A tryptophan sits in a helix at one end of the binding site on the DUF5071 domain-containing protein from Hyphomicrobiales, its broad indole ring next to an arginine. The rest of the site mixes aromatic and acidic side chains with a loop that carries a lysine.

The target sequence is: MIDVKGLIPRDKHDLDAVTTIQEAGYPAIAPILDELMEWTADGNWPVAHPLARFLSTLGRPIIEPVLRVLRGDDPTFKYFCLVTIVSALPVDVLKALESDLRRLAVNPSRWDKAEGVHEEAEAALLRLRS

The starting design, an 86-residue minibinder, is: MYVSRILLAFIEIAGAGEGGPEDLERLGEMLRRRSKAAPPEEAPDVERARELFGLISELAKDLRDPENRRRAREYAEEFAEVLHRL

Co-folded model of the target and the binder:
């Protein structure tokens, strides 16, 4: 039995963990999805972009983890979630986020606005226009 | 390399004497996340960031005092530099 908690990166430089996560794939890593999301919370970390790219390929299973970030109170996490994961979602998956994206675009908190969350939410909404 | 706009905004807020508890909670969460992700060799930067957060938090108890505003701004600038490395 593979201990999926053992796949979580040990620190921001743990690229070997990201490779192992990619190889294990979904649904094997489903129990640690929220923890993996947290390792994308700072785009300056070496693990963040390759992990975000992998998470953006999962389809519908990534919707609820993304919604928990967008509905939370961490503006920097929201910003990087929008830039590195949401930006790469297929339109059919992105549609599931539309109401939350509209809220962030129209009614950002003070710190969401400072971090540019509203601007990135608007960019995602533009992709939804046919 | 991304630079958090929140850190830059906080430096201006502290200098103007406008910071409050929720602004400190935001800085604390930024520190917590980066402390968790830091490898052992970054422990000195983590410790300095914790020290700076404590100093800023103490000064923020009365930002009507101009000396507190000046010192809080100075510590916030260093805090931002340290967090950028983390």
């Amino acid at each position: 039995m593979i201990d999926v908690k053992g796949l979580i990166p040990r620190d921001k430089h743990d690229l070997d963990a990201v490779t192992t996560i990619q190889e294990a794939g979904y649904p094997a890593i489903a129990p640690i999805l929220d923890e993996l999301m947290e390792w994308t919370a700072d785009g300056n970390w070496p693990v963040a972009h390759p992990l975000a790219r992998f998470l953006s390929t999962l389809g519908r299973p990534i919707i609820e983890p993304v919604l928990r970030v967008l509905r939370g109170d961490d503006p920097t996490f929201k910003y990087f979630c929008l830039v590195t994961i949401v930006s790469a979602l297929p339109v059919d998956v992105l549609k599931a986020l539309e109401s939350d994206l509209r809220r962030l675009a129209v009614n950002p908190s003070r710190w969401d606005k400072a971090e540019g969350v509203h601007e990135e939410a608007e960019a995602a909404l533009l992709r939804l226009r046919s | 390399m991304y630079v958090s706009r929140i850190l830059l905004a906080f430096i201006e807020i502290a200098g103007a004497g406008e910071g409050g508890p929720e602004d400190l909670e935001r800085l604390g969460e930024m520190l917590r996340r980066r402390s968790k992700a830091a490898p052992p060799e970054e422990a000195p930067d983590v410790e300095r960031a914790r020290e700076l957060f404590g100093l800023i938090s103490e000064l923020a108890k009365d930002l009507r005092d101009p000396e507190n505003r000046r010192r809080a701004r100075e510590y916030a600038e260093e805090f931002a530099e340290v967090l950028h490395r983390l």

All structures here are computed, and each outcome reflects how a predictive model rates the variant's interface, with nothing measured at the bench. Each trial makes two replacements in the running best, which is initially the starting design.

The first trial combines R34W and A37W and ranks far worse. In the binder's second helix, Arg34 normally forms a salt bridge with target Asp42, while Ala37 rests against target Trp39 and Trp45. Two indoles may be too bulky here, but the variant cannot be placed reliably, so its contacts are unknown.

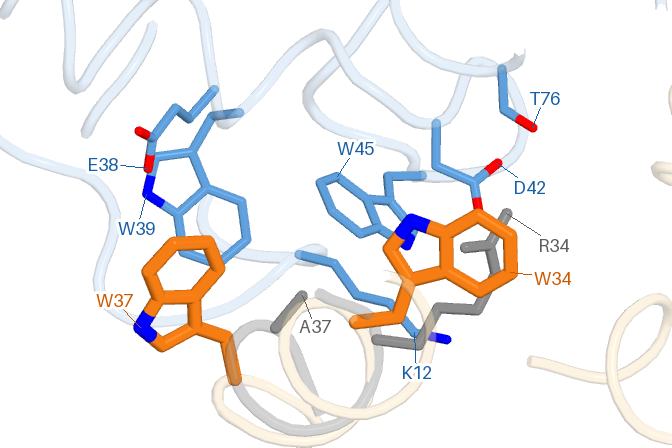
R34W and A37W are shown with old side chains in gray, new ones in orange and target residues, including Trp39, Asp42 and Trp45, in blue. Throughout, dashed lines are the polar contacts of just the one model drawn; the text counts only contacts that most of the models share.

I13W with R26V ranks better. In the first helix, Trp13 keeps the isoleucine's contact with target Trp111 and also reaches Arg110. In the second, Val26 gives up the arginine's hydrogen bond to the target's Asp73 backbone and lies against its Pro75 and Trp111. More nonpolar surface around the target indole plausibly helps, though neither replacement is isolated. Both are carried forward.

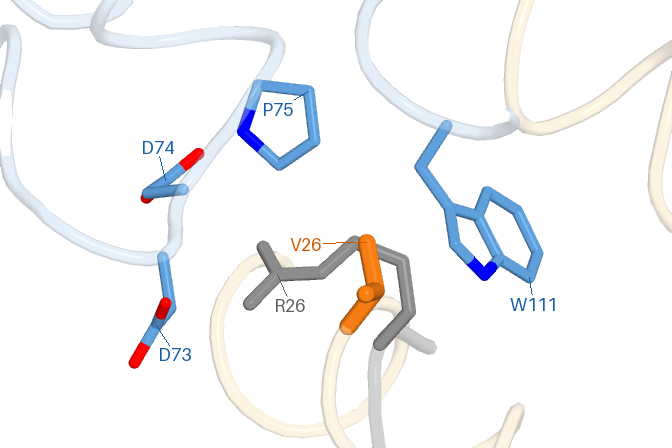
R26V is shown with target Asp73, Asp74, Pro75 and Trp111.

E29N and A37V leave the ranking about level and are not kept. Asn29, in the second helix, removes a negative charge near target Asp74 but also most of that contact. Val37 preserves the backbone hydrogen bond to target Lys12 and still meets the target's Trp39 and Trp45, suggesting room for a modestly larger side chain.

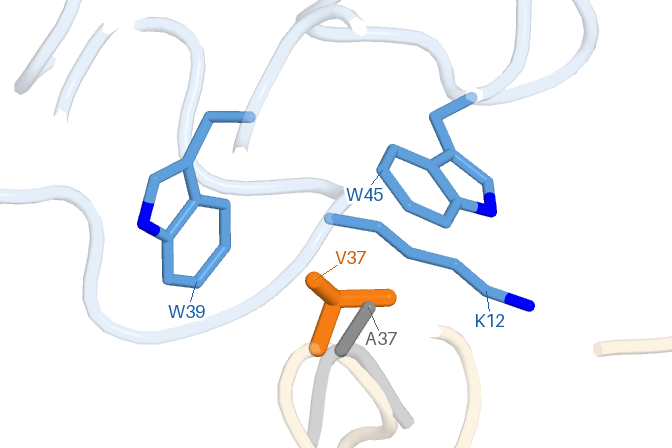
A37V is shown with target Lys12, Trp39 and Trp45.

With A38K and R85E, the design ranks far worse. Loop residue Ala38 only grazes target Asp11, whereas Lys38 puts a positive charge near target Lys12. In the fourth helix, Glu85 loses the backbone hydrogen bond that Arg85 makes to the same lysine. Either disturbance could account for the fall.

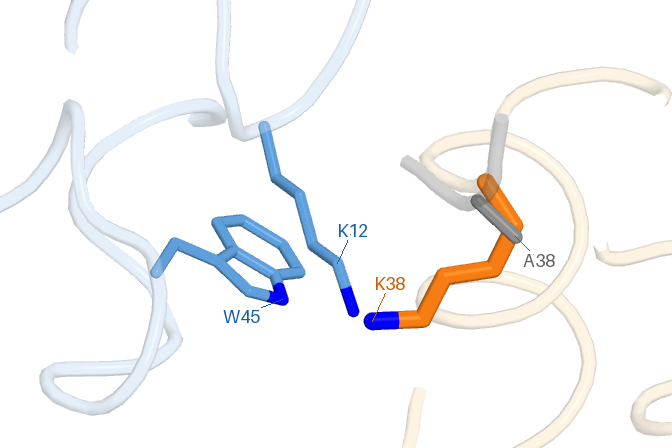
A38K is shown with target Lys12 and Trp45.

The pair P39S and L63P ranks about the same, leaving the running best in place. The binder's Pro39 lies across the target loop of Asp11, Lys12 and His13, and serine retains only the Asp11 contact, with no evident penalty. Position 63, in another binder loop, has no lasting target contact in either form.

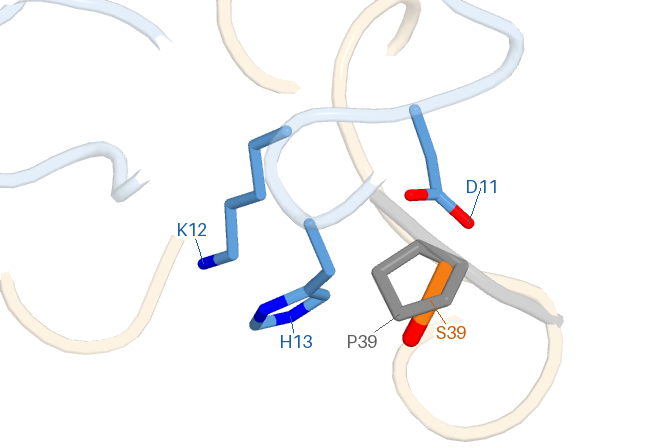
P39S is shown with target Asp11, Lys12 and His13.

R5H with D23N also ranks about level and is set aside. His5, in the first helix, loses a salt bridge to target Glu119 but keeps its backbone hydrogen bond to Glu115. Asn23, in the second, stays against target Trp111 without the salt bridge to Arg110. The binder's Glu18 now pairs with that arginine, perhaps compensating.

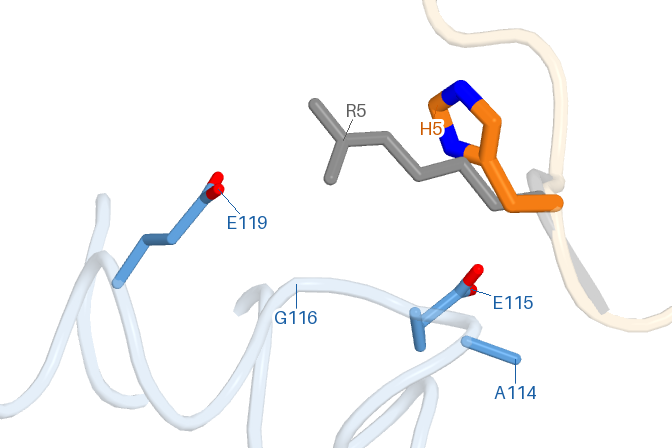
R5H is shown with target Ala114, Glu115 and Glu119.

The trial of A37M and E42I ranks far worse. Met37 still touches target Trp39 and Trp45 but loses the backbone hydrogen bond to Lys12, and Ile42 cannot replace the loop glutamate's salt bridge to that lysine. Distant contacts with target Glu115 also disappear, suggesting that the whole binder shifts.

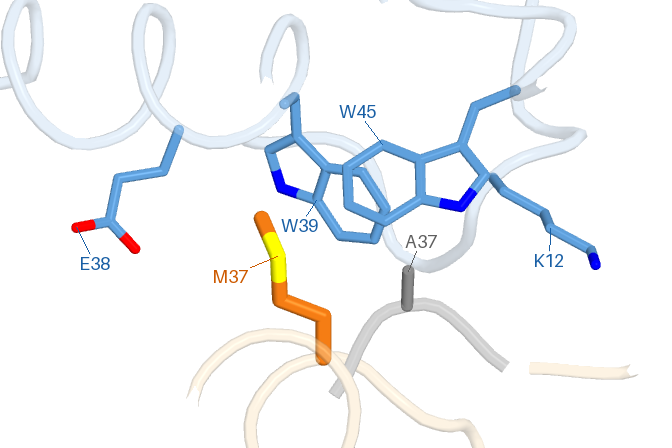
A37M is shown with target Lys12, Glu38, Trp39 and Trp45.

Together, M30A and P39H rank far worse. Ala30 gives up the methionine's faint contact with target Thr76, and His39 only skims the target loop that proline covers. Hydrogen bonds from the binder's N-terminal segment vanish too. Since serine is tolerated at 39, histidine's bulk or the shortened side chain in the second helix is a likelier cause than the absence of proline.

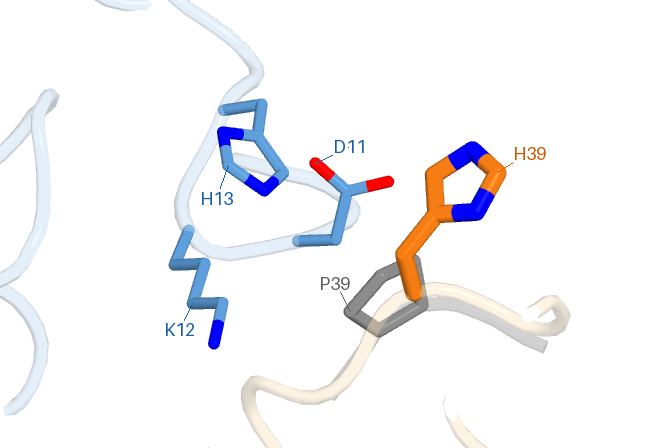
P39H is shown with target Asp11, Lys12 and His13.

The ranking is essentially unchanged by R5Y and R85Q, and neither is retained. Tyr5 loses the arginine's contacts with target Ala114, Glu115 and Glu119, which therefore seem dispensable. Gln85 maintains the backbone hydrogen bond to target Lys12, an interaction that needs no positive side chain on the binder.

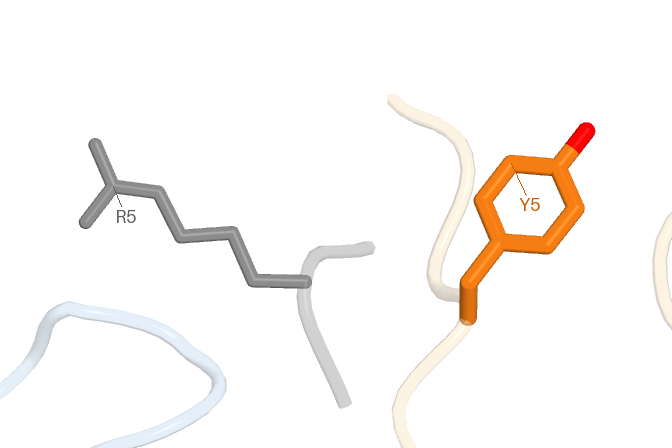
R5Y is shown with the old binder laid onto the new pose and no target residue near enough to draw.

R5W paired with R34Y ranks worse. Trp5 lies against target Ala114 and Glu115 without the arginine's polar bonds. Tyr34 touches target Trp45 and exchanges the salt bridge to Asp42 for a neutral hydrogen bond. Given the earlier tolerance at position 5, the lost charge at 34 is a reasonable suspect, although the binder's N-terminus also loses contacts with target Asn44.

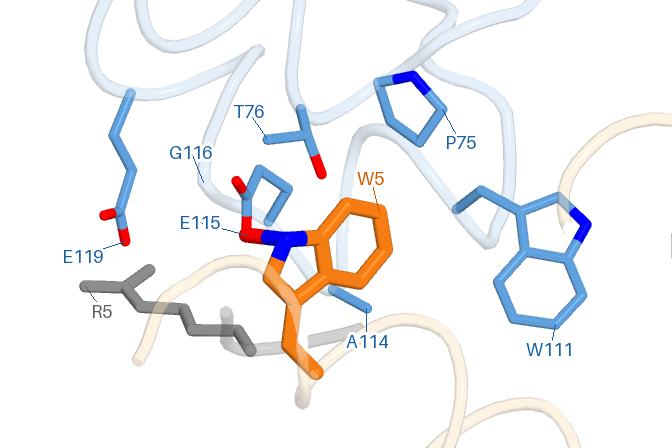
R5W is shown with target residues including Trp111, Ala114, Glu115 and Glu119.

A variant carrying D23A and A38L ranks worse. Ala23 remains on target Trp111 but cannot pair with Arg110, and Leu38 makes no more of target Asp11 than alanine does. The binder's Arg85 loses its backbone bond to target Lys12, hinting that bulk at 38 unsettles this region.

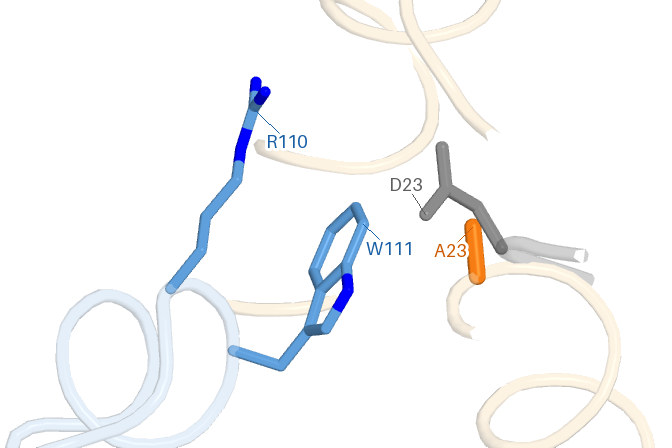
D23A is shown with target Arg110 and Trp111.

After P39N and E42Q, the design ranks far worse. Asn39 has only glancing contact with the target loop, and neutral Gln42 forfeits the salt bridge to target Lys12. Both variants lacking Glu42 fare badly, which suggests that its charge matters, though neither tests it alone.

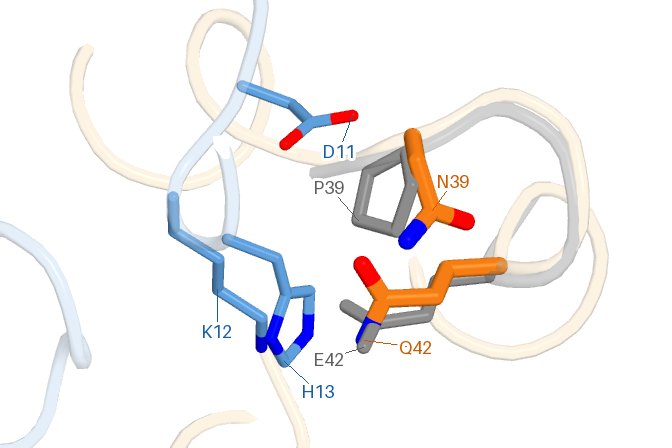
P39N and E42Q are shown with target Asp11, Lys12 and His13.

R34P with A37G ranks far worse. Pro34 loses the salt bridge to target Asp42, while Gly37 keeps its backbone bond to target Lys12 but has no methyl group to set against Trp39 and Trp45. Proline and glycine both tend to destabilize helices, which may add to the cost.

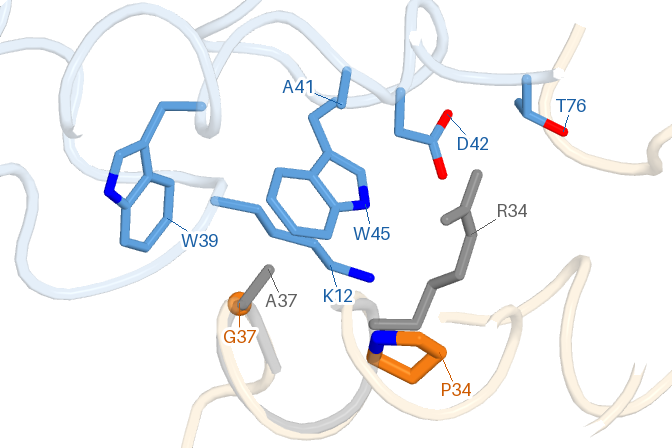
R34P and A37G are shown with target residues including Lys12, Trp39, Asp42 and Trp45.

The combination of I6A and D23P ranks better and becomes the running best. Ala6, in the first helix, loses the isoleucine's contact with target Trp111 but keeps Pro75 and Glu115. Pro23 stays on target Trp111 without the salt bridge to Arg110. New salt bridges, from binder Glu18 to target Arg110 and from binder Arg32 to target Glu38, may contribute, since contacts at the replaced positions do not explain the gain.

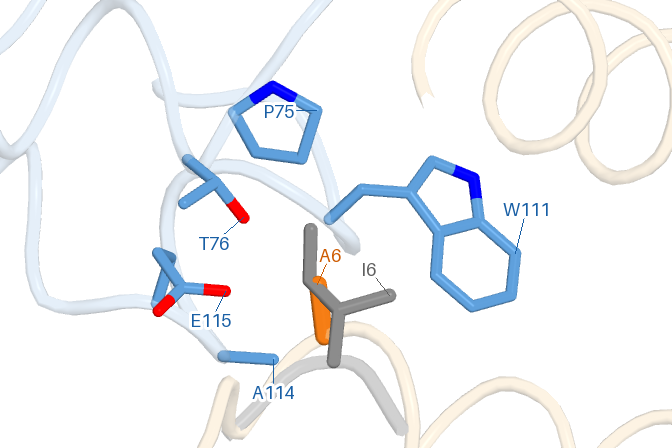
I6A is shown with target residues including Pro75, Trp111 and Glu115.

Y2R and A49L yield a design that ranks far worse. In the N-terminal loop, Arg2 keeps the tyrosine's contacts with target Asn44, Tyr79 and Phe80 and adds a salt bridge to Glu115. Position 49, in the third helix, stays off the interface. These contacts leave the drop unexplained, although binder Arg85 loses its bond to target Lys12.

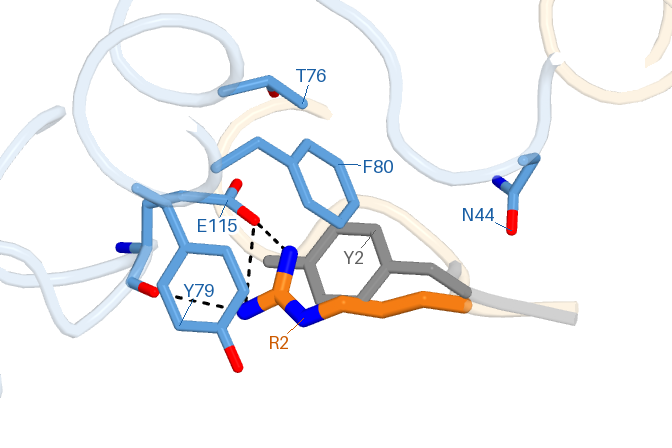
Y2R is shown with target residues including Asn44, Tyr79, Phe80 and Glu115.

With A6M and A37T, the design ranks worse. Met6 reaches target Trp111 but no longer rests against Pro75 and Glu115, and binder Val26 loses its own contact with the indole. Thr37 keeps alanine's contacts while bringing a hydroxyl to the target's aromatic pair. Crowding at 6 or polarity at 37 could be responsible.

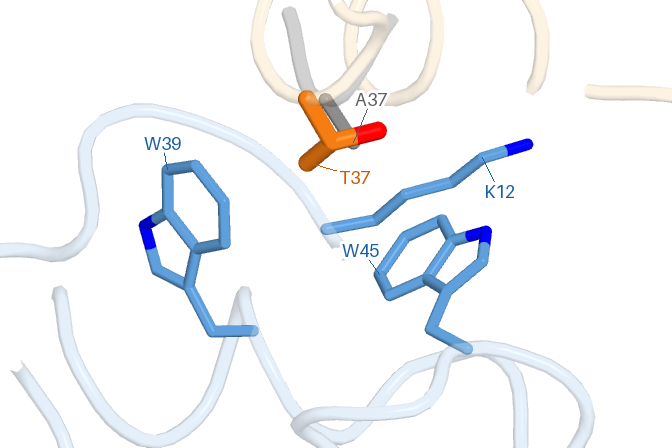
A37T is shown with target Lys12, Trp39 and Trp45.

P23D with E25R ranks better, and both replacements are carried forward. The restored Asp23 forms a salt bridge with target Arg110 and a hydrogen bond with Trp111, whose ring now also meets binder Ala6 and Phe10. Glu25 has no steady contact, and Arg25 only brushes target Asp73, though its charge may suit that acidic loop. Both directions of the exchange at 23 accompany gains, so aspartate alone cannot be credited.

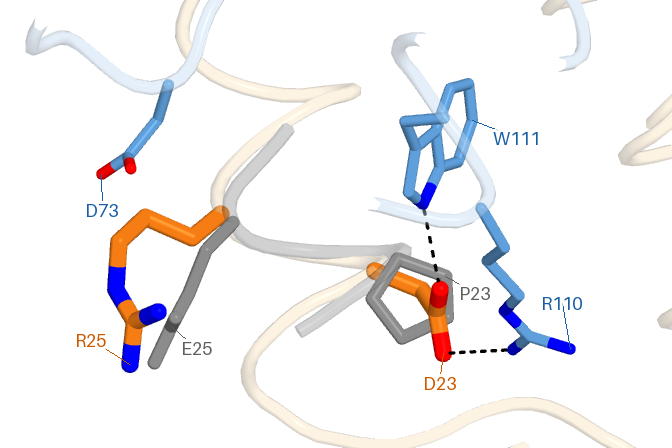
P23D and E25R are shown with target Asp73, Arg110 and Trp111.

M1F and L86A, at the two ends of the binder, rank far worse. Phe1 loses the methionine's contact with target Asn44, Ala86 loses the backbone hydrogen bonds to target Lys12 and Trp45, and binder Tyr2 sheds much of its hold. The termini appear to help seat the binder, but their contributions cannot be separated.

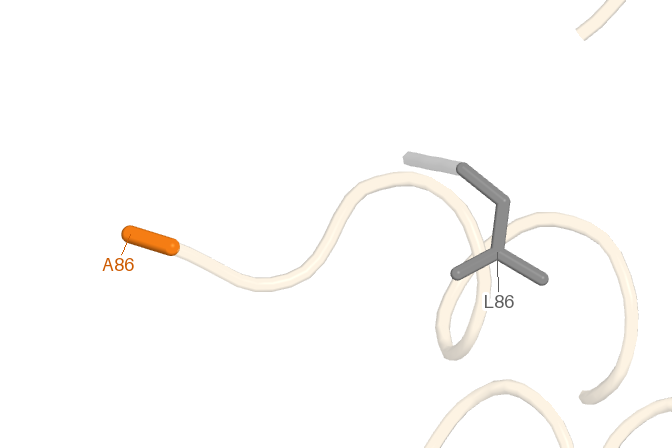
L86A is shown with the old binder laid onto the new pose and no target residue within drawing range.

The best design overall carries I6A, I13W, E25R and R26V. It ranks far better than the start, and its interface is predicted with confidence.

Its sequence is: MYVSRALLAFIEWAGAGEGGPEDLRVLGEMLRRRSKAAPPEEAPDVERARELFGLISELAKDLRDPENRRRAREYAEEFAEVLHRL

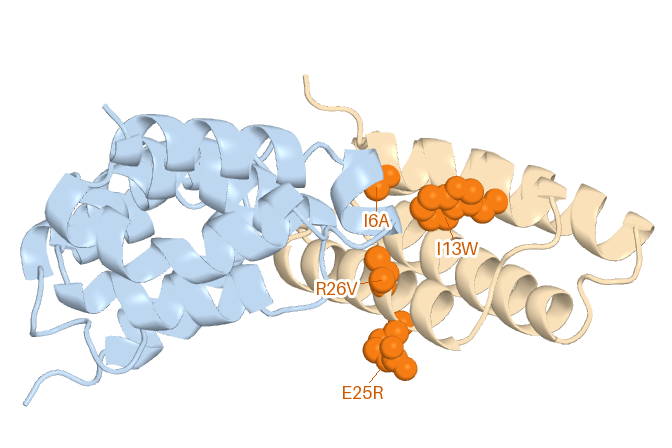
The final complex is shown with the target in pale blue, the binder in pale orange and the side chains that differ from the start as orange spheres.

The predictions favor a binder that surrounds target Trp111 with nonpolar side chains, here Ala6, Phe10, Trp13, Val26 and Leu27, while Glu18 or Asp23 offers a carboxylate to target Arg110. Along the second helix, they favor positive residues at 32, 33, 34 and 36, facing the target's Glu35, Glu38, Asp42 and Asp74; every variant lacking Arg34 ranks lower. Binder position 37 suits a small nonpolar side chain against target Trp39 and Trp45. Target Lys12 is best served by the binder's acidic Glu42 and backbone hydrogen bonds from 37, 85 and 86, with proline or serine at 39. At the N-terminus, the favored designs keep Met1 and Tyr2 against target Asn44, with the tyrosine also meeting Tyr79 and Phe80, whereas position 5 is more permissive. With the caution that all replacements come in pairs, the predictions argue against large side chains at binder positions 37 to 39, new positive charge beside target Lys12, helix-breaking residues at binder positions 34 and 37, and changes that loosen the binder's ends.